# Design review: a minibinder against a bacterial HTH hxlR-type domain-containing protein

The binder covered a mostly helical surface of a bacterial HTH hxlR-type domain-containing protein, where methionine, leucine and valine side chains lay among charged residues.

Target sequence: MDVTTLEAPSLEAPSLEAADRADAVPDIVHSPGACRVIGDILSRVGDKWSMLVVMTLLEGDRHFNELKRAIDGISQQMLSRTLRALERDGLVVRTVHASVPVRVEYALSDLGRSLSRPVKELGAWAFANRPAIEESRSVFDRREGD

Starting binder, 63 residues: SIEKEFLKQLDEIKSKANGGEISKKKGRSLVLEVLLKIIQADESLVSDSVIYYAYHVFFSLLD

A model of the two together, with the target as the first chain:
């Protein structure tokens, strides 16, 4: 499958050529399942517990109880659910060590580490535009309060 | 406002870490502490943009 797939054809790969190809964009639009996956990944960045787990694992690999202690206020159920979702998306790798008792270690995958750049850039945009957004809110709020 | 106080704390951490008063690793730890407080605050008092700014500060201290 290379004609309809975006992958690198080995002809290759084109999707990169992407300029006018069917380009990944049209394929995404015509593939509701792909749009859902992309939307789910984007929502992950908006999920506060997921991002706290990611940020904590950037500081080093952790066992479950270490994560729970590092993220004050997270329940065991929420942490377990969050880790499962991150593992399902390929952002976290779960390793089971066959010891007594069994120990489970969590680490960021390369994909998980790669979130740092887009999230940093989004934060930079928000920071740079905060004064303009605050001014716009002030103007709006004064008008609504009149 | 509490939101402005969180933003001020994040700015101070960024400034101190970039200026060498604290290590970047210590700066990232302090950002995580502030972020936990932001997440626990009343959502009507702190907008999500503060959370994204905390992310920005944290990730700017990786490099």

The binder's helix 2 lay against target L52, M55 and I71, while helix 3 covered target M51, M55, L58 and parts of the stretch from S116 to F127. All structures and effects on binding here were computed, not measured. Each variant was made from, and compared with, the best design so far, called the parent sequence.

1. L36->I + F59->Q changed a binder leucine that touched target L52 and I71, and a phenylalanine that sat among target M51, M55, L58, S116, V119 and K120. The variant's predicted affinity was far lower than that of the parent sequence. It had no reliable placement on the target. A polar amide probably suited the largely nonpolar pocket poorly, although the isoleucine may also have contributed.

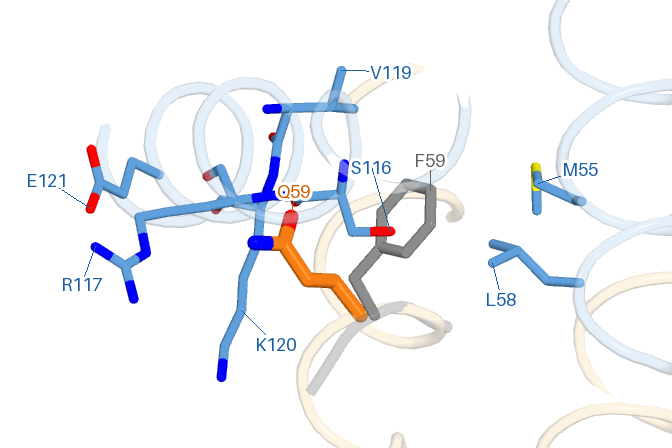
F59->Q is overlaid on the parent's pose near target M55, L58 and V119, with the old side chain gray, the new one orange and target residues blue. Only one of the repeated predictions is pictured each time, with dashes for its possible hydrogen bonds; the description keeps to bonds found in a majority of the models.

2. F58->L + D63->R replaced a binder ring resting on target M55, L58 and E59, and a terminal aspartate with no lasting contact. The computed call was much worse. The binding arrangement became uncertain. Leucine may have covered too little of the patch under the ring, but the charge reversal was not tested separately.

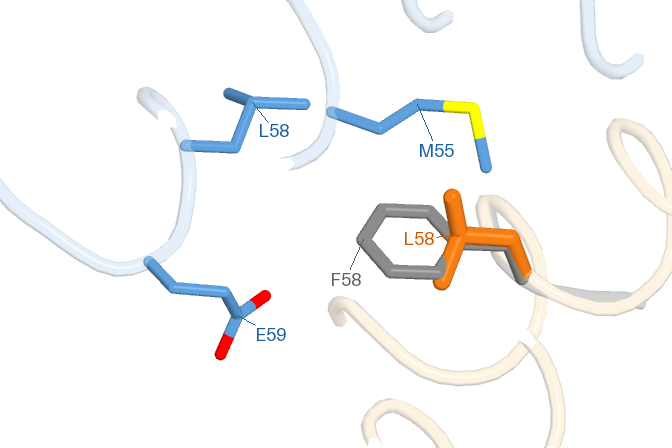
F58->L is overlaid on the parent's pose beside target M55, L58 and E59.

3. Y52->L + Y53->K + F58->M exchanged three aromatic residues on binder helix 3. Y52 grazed target V45, G46, L122 and G123, Y53 leaned on target F127, and F58 met target M55, L58 and E59. Scoring suggested far poorer binding. No dependable complex emerged, perhaps because too much packing surface went at once, and no single edit could be blamed.

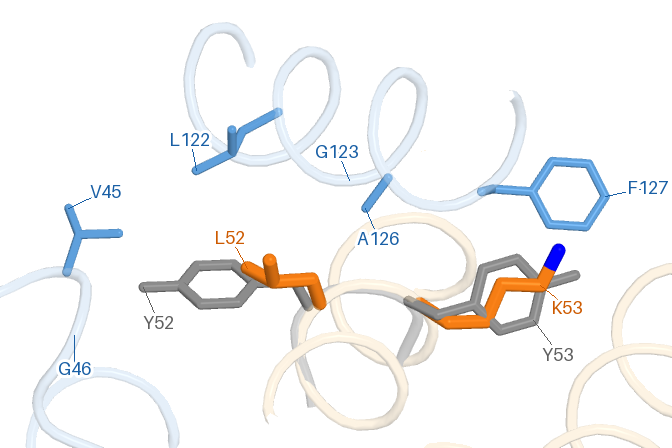
Y52->L and Y53->K are overlaid on the parent's pose near target V45, L122 and F127.

4. I39->A + Y55->W shortened a binder isoleucine lying against target K48 and L52, and enlarged a tyrosine lying against target M51, M55 and V119. This binder was predicted to be a much weaker hit than the parent sequence. Its position on the target was unresolved. Alanine could have left a gap, tryptophan could have crowded its site, or both.

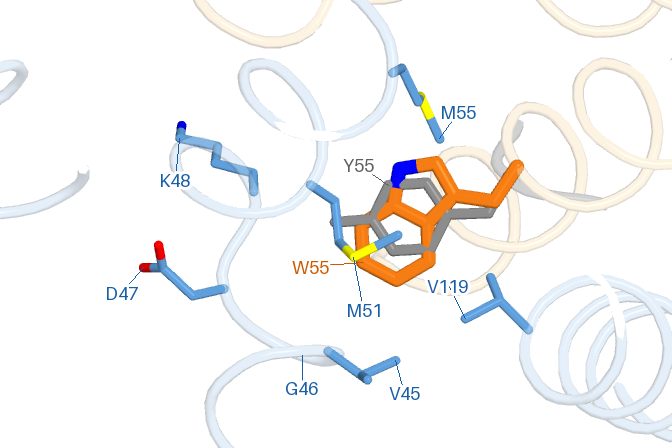
Y55->W is shown with target V45, K48, M51, M55 and V119.

5. D11->T + F59->S altered a helix 1 aspartate that had no regular target partner, and the phenylalanine that spanned target M51, L58, V119 and their neighbors. Modelled affinity fell far below that of the parent sequence. No trustworthy pose remained. The serine was the likelier cause, since its small polar side chain would leave most of the ring's space empty.

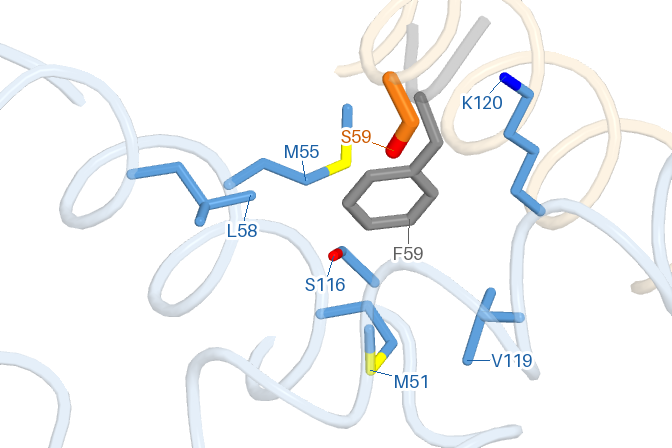
F59->S is shown among target M51, M55, L58, S116, V119 and K120.

6. Y52->S removed a binder ring that only brushed target V45, G46, L122 and G123. The computed call was no real difference, and the edit was not kept. Serine made glancing contact with target G123 and A126. The tyrosine apparently contributed little in this design, consistent with its loose contact.

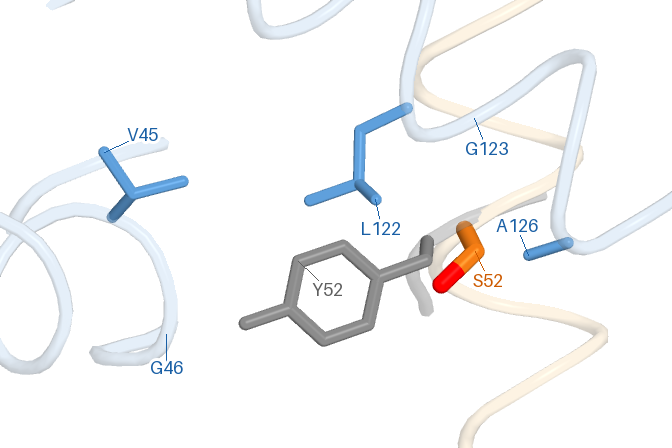
Y52->S is shown with target V45, G46, L122, G123 and A126.

7. F59->E + L62->H put an acid in place of the binder ring nestled against target M51, M55, L58 and V119, and changed a loop leucine that skimmed target S116. Scoring pointed to much poorer predicted binding. The variant could not be placed with confidence. Burying a carboxylate among nonpolar side chains is costly, which probably mattered more than the peripheral histidine.

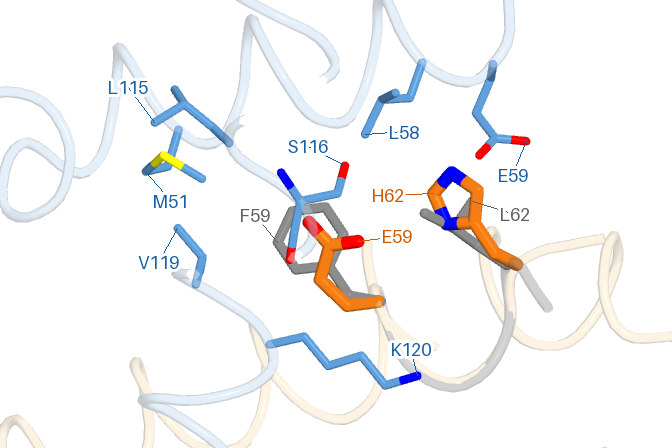
F59->E and L62->H are overlaid on the parent's pose near target M51, L58, S116 and V119.

8. L45->K + Y55->W changed a binder loop residue without stable target contact, and the tyrosine on target M51, M55 and V119. The result was a weaker predicted hit than the parent sequence. Tryptophan kept those partners and added target V45, while binder L36 reached target D72 and binder I39 reached target W49. However, binder H56 lost its hydrogen bond to the backbone of target K120, so the larger ring may have nudged helix 3. Because this variant held a pose, I39->A had probably contributed to the larger loss in variant 4.

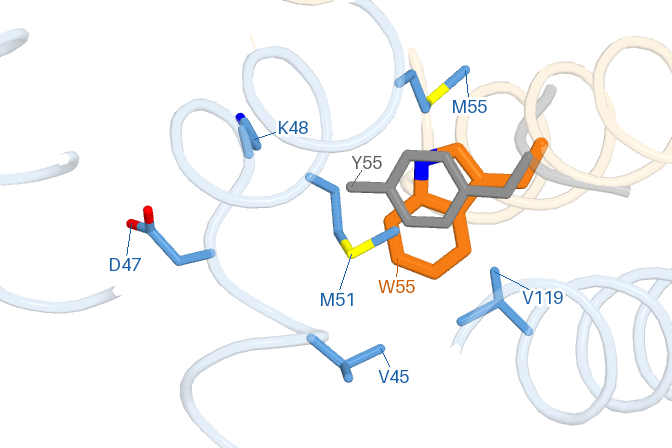
Y55->W is shown beside target V45, M51, M55 and V119.

9. I39->L + Q40->A + Y55->F edited the isoleucine on target K48 and L52, a glutamine hydrogen-bonded to the backbone of target D72, and the tyrosine on target M51, M55 and V119. Affinity was predicted to be lower than the parent's. Leucine and phenylalanine kept the same neighbors, whereas alanine lost the link to target D72. That missing bond was a plausible cause, though the altered branching or the absent tyrosine hydroxyl could also have counted.

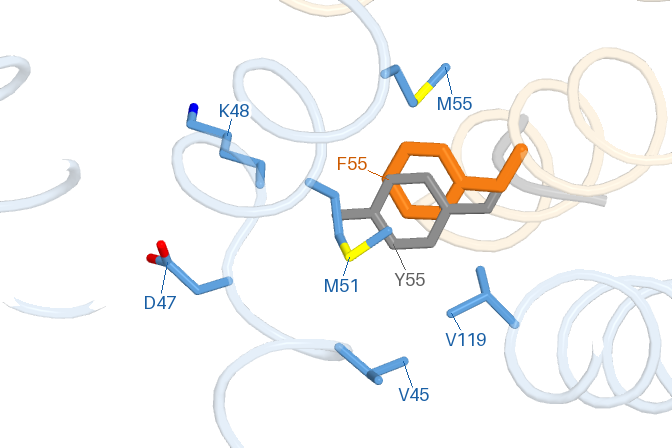
Y55->F is shown with target K48, M51, M55 and V119.

10. L36->D + F58->L replaced the binder leucine against target L52 and I71, and the ring over target M55, L58 and E59. The computational verdict was far worse. No credible bound arrangement was found. Aspartate would be a poor partner for two aliphatic side chains, but F58->L had also featured in the loss in variant 2, so either edit could have been responsible.

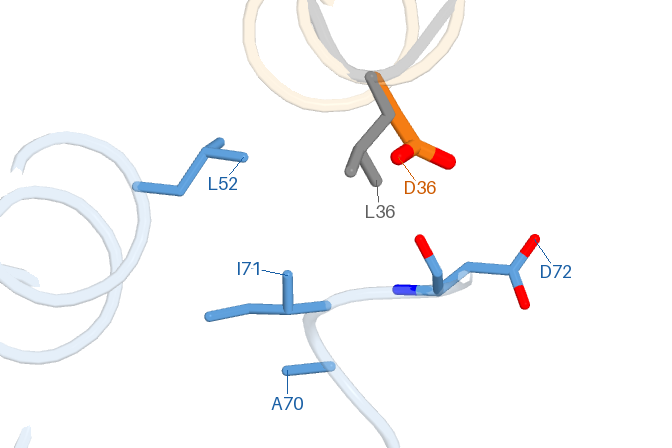
L36->D is overlaid on the parent's pose near target L52, A70, I71 and D72.

11. V34->A trimmed a helix 2 valine that made no persistent contact with the target. Scoring predicted better binding, and this variant became the parent sequence. Alanine also stayed off the interface, but binder E43 now touched target K48, and binder Y52 hydrogen-bonded to the backbone of target V45. Local contacts did not explain the gain; the smaller residue may have let the binder's helices settle differently.

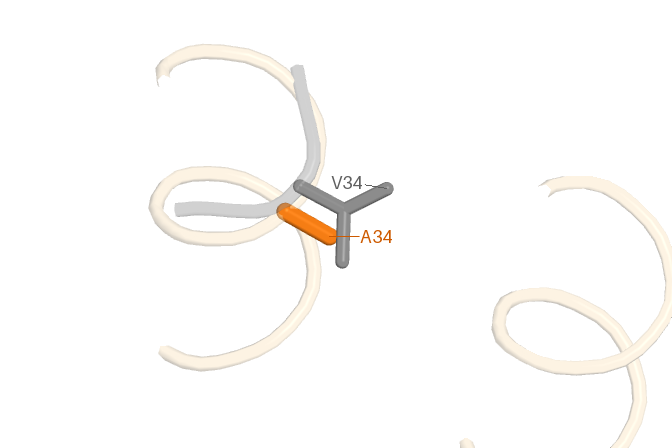
V34->A is shown with no target residue close enough to be drawn.

12. Y55->L, made alone, swapped the binder ring against target M51, M55 and V119 for a branched aliphatic chain. The binder was a far weaker computed hit than the parent sequence. Leucine touched the same three residues, but binder F59 lost contact with target M51. Nonpolar character alone seemed insufficient: tyrosine's length and flat face probably fitted the methionines better and helped seat the neighboring ring.

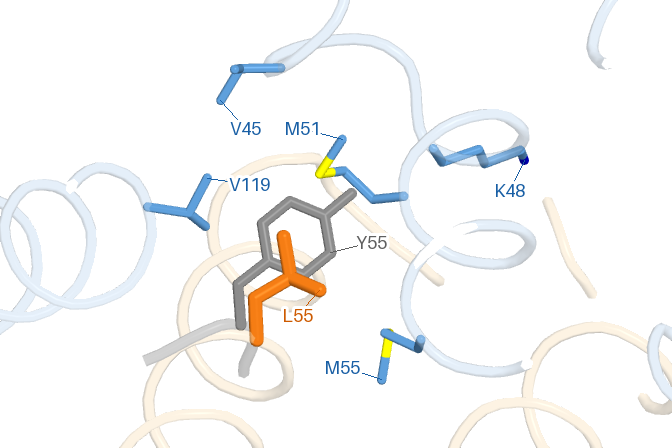
Y55->L is shown with target V45, K48, M51, M55 and V119.

13. Q40->K + S49->E + I51->Y changed the glutamine hydrogen-bonded to target D72, a serine just reaching target A126, and an isoleucine with no consistent target contact. Predicted affinity was higher, and all three edits joined V34->A in the parent sequence. Binder K40 formed a salt bridge with target D72, binder E49 rested on target A126 and paired with target R137, and binder Y51 lay against target K48. Binder D48 took over from E43 in a salt bridge to target K48, binder F59 regained contact with target M55, and binder Y52 lost its backbone hydrogen bond. Complementary charges and added ring packing plausibly helped, though their shares could not be separated.

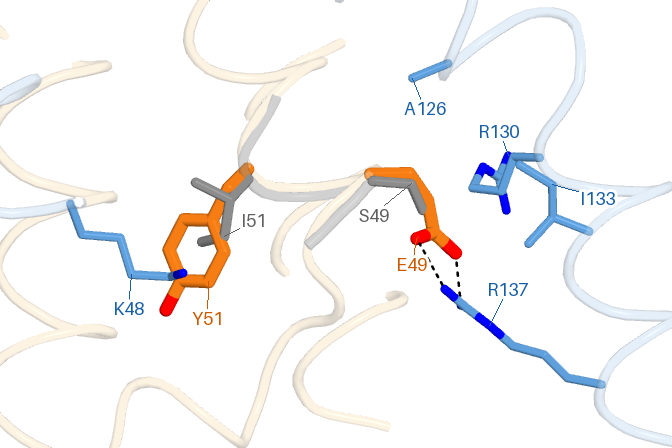
S49->E and I51->Y are shown with target K48, A126, R130, I133 and R137.

14. S47->R + F59->E altered a binder loop serine without a steady partner, and the phenylalanine in the pocket formed by target M51, M55, L58, S116, V119 and K120. The computed call was much worse. As in variant 7, glutamate at this position came with no reliable pose. The parent's new salt bridges apparently could not offset a charge in the nonpolar pocket.

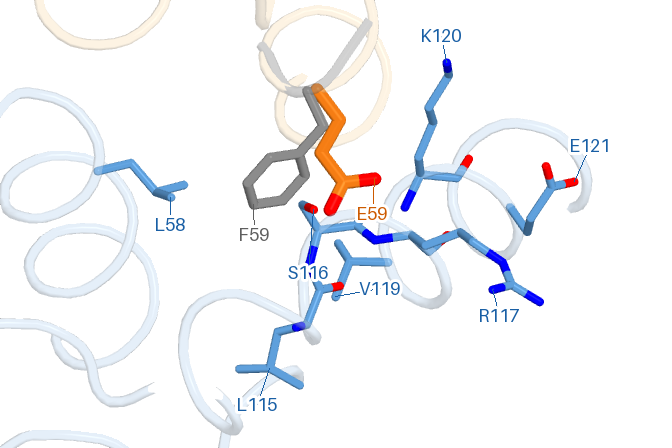
F59->E is overlaid on the parent's pose near target L58, S116, V119 and K120.

15. L7->I + Y52->L changed a helix 1 leucine that grazed target R130, and the tyrosine that by then rested on target V45 and L122. Scoring suggested better binding in the modelled complex, and both edits were carried forward. Binder I7 met target F127 and binder L52 met target L122 and A126, while binder E43 lost contact with target K48. The pair probably fitted this nonpolar patch more closely, although neither was tested alone. Y52->L was therefore unlikely to have caused the loss in variant 3 by itself.

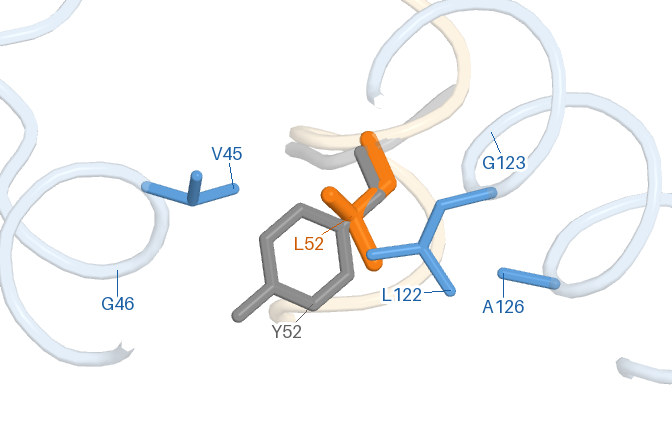
Y52->L is shown with target V45, G46, L122, G123 and A126.

16. K40->R + Y55->D + H56->W replaced the lysine paired with target D72, the tyrosine on target M51, M55 and V119, and a histidine that bonded to the target K120 backbone and touched target G123 and A124. This binder was predicted to be a much weaker hit than the parent sequence. Arginine kept the salt bridge, and tryptophan kept the histidine's contacts while adding packing against target K120 and F127, but aspartate touched only target M51. Binder D48 and E49 lost their salt bridges, although binder E43 paired with target K48 and binder E3 moved clear of the like-charged target E134. Given variant 12, losing the tyrosine was the likeliest cause.

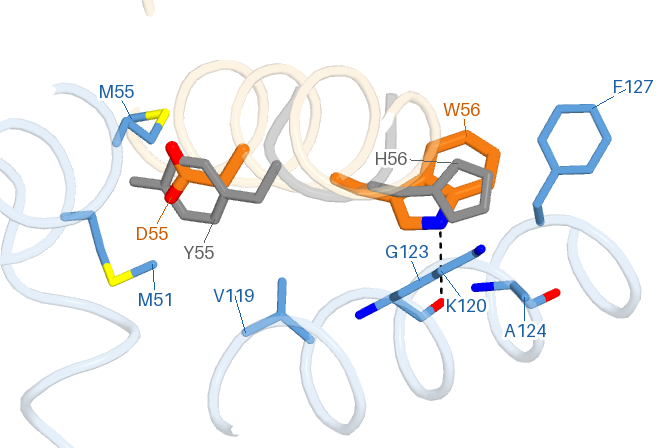
H56->W and Y55->D are shown with target M51, M55, V119, K120 and F127.

The best design overall was variant 15, carrying L7->I + V34->A + Q40->K + S49->E + I51->Y + Y52->L. It was predicted to bind far better than the starting binder, with a confidently modelled interface.

Final binder: SIEKEFIKQLDEIKSKANGGEISKKKGRSLVLEALLKIIKADESLVSDEVYLYAYHVFFSLLD

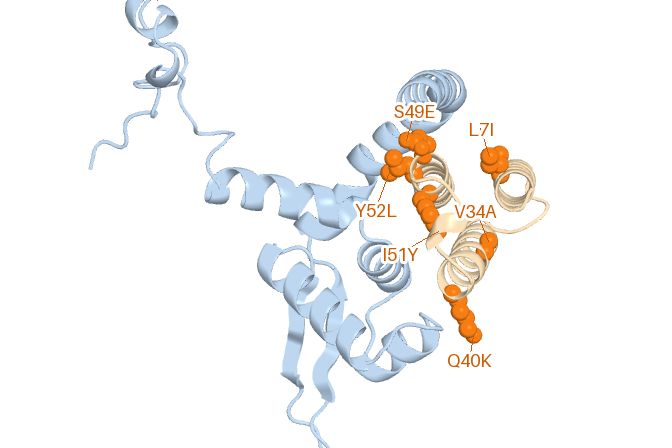
The whole final complex is shown with the target pale blue, the binder pale orange and side chains that differ from the start as orange spheres.

The predictions favored an aromatic center, with binder Y55 and F59 covering the surface formed by target M51, M55, L58 and V119. Tyrosine at 55 had the most direct support, and every variant that replaced either residue fared worse. Around them, the favored binder kept aliphatic L36 and I39 against target L52, aromatic Y53 and F58, and the H56 hydrogen bond to the target K120 backbone, although these positions were only changed in combinations.

At the edges, the predictions favored binder K40 opposite target D72, binder E49 opposite target R137 and binder Y51 against target K48, as a group. They also favored binder I7 and L52 together on the patch of target L122, A126 and F127, and a small alanine at binder position 34, off the interface. Binder position 52 was tolerant, accepting serine as well. The predictions argued against polar or charged residues at binder position 59, against smaller, bulkier or acidic replacements at 55, and against accepting extra contacts as evidence of a better fit.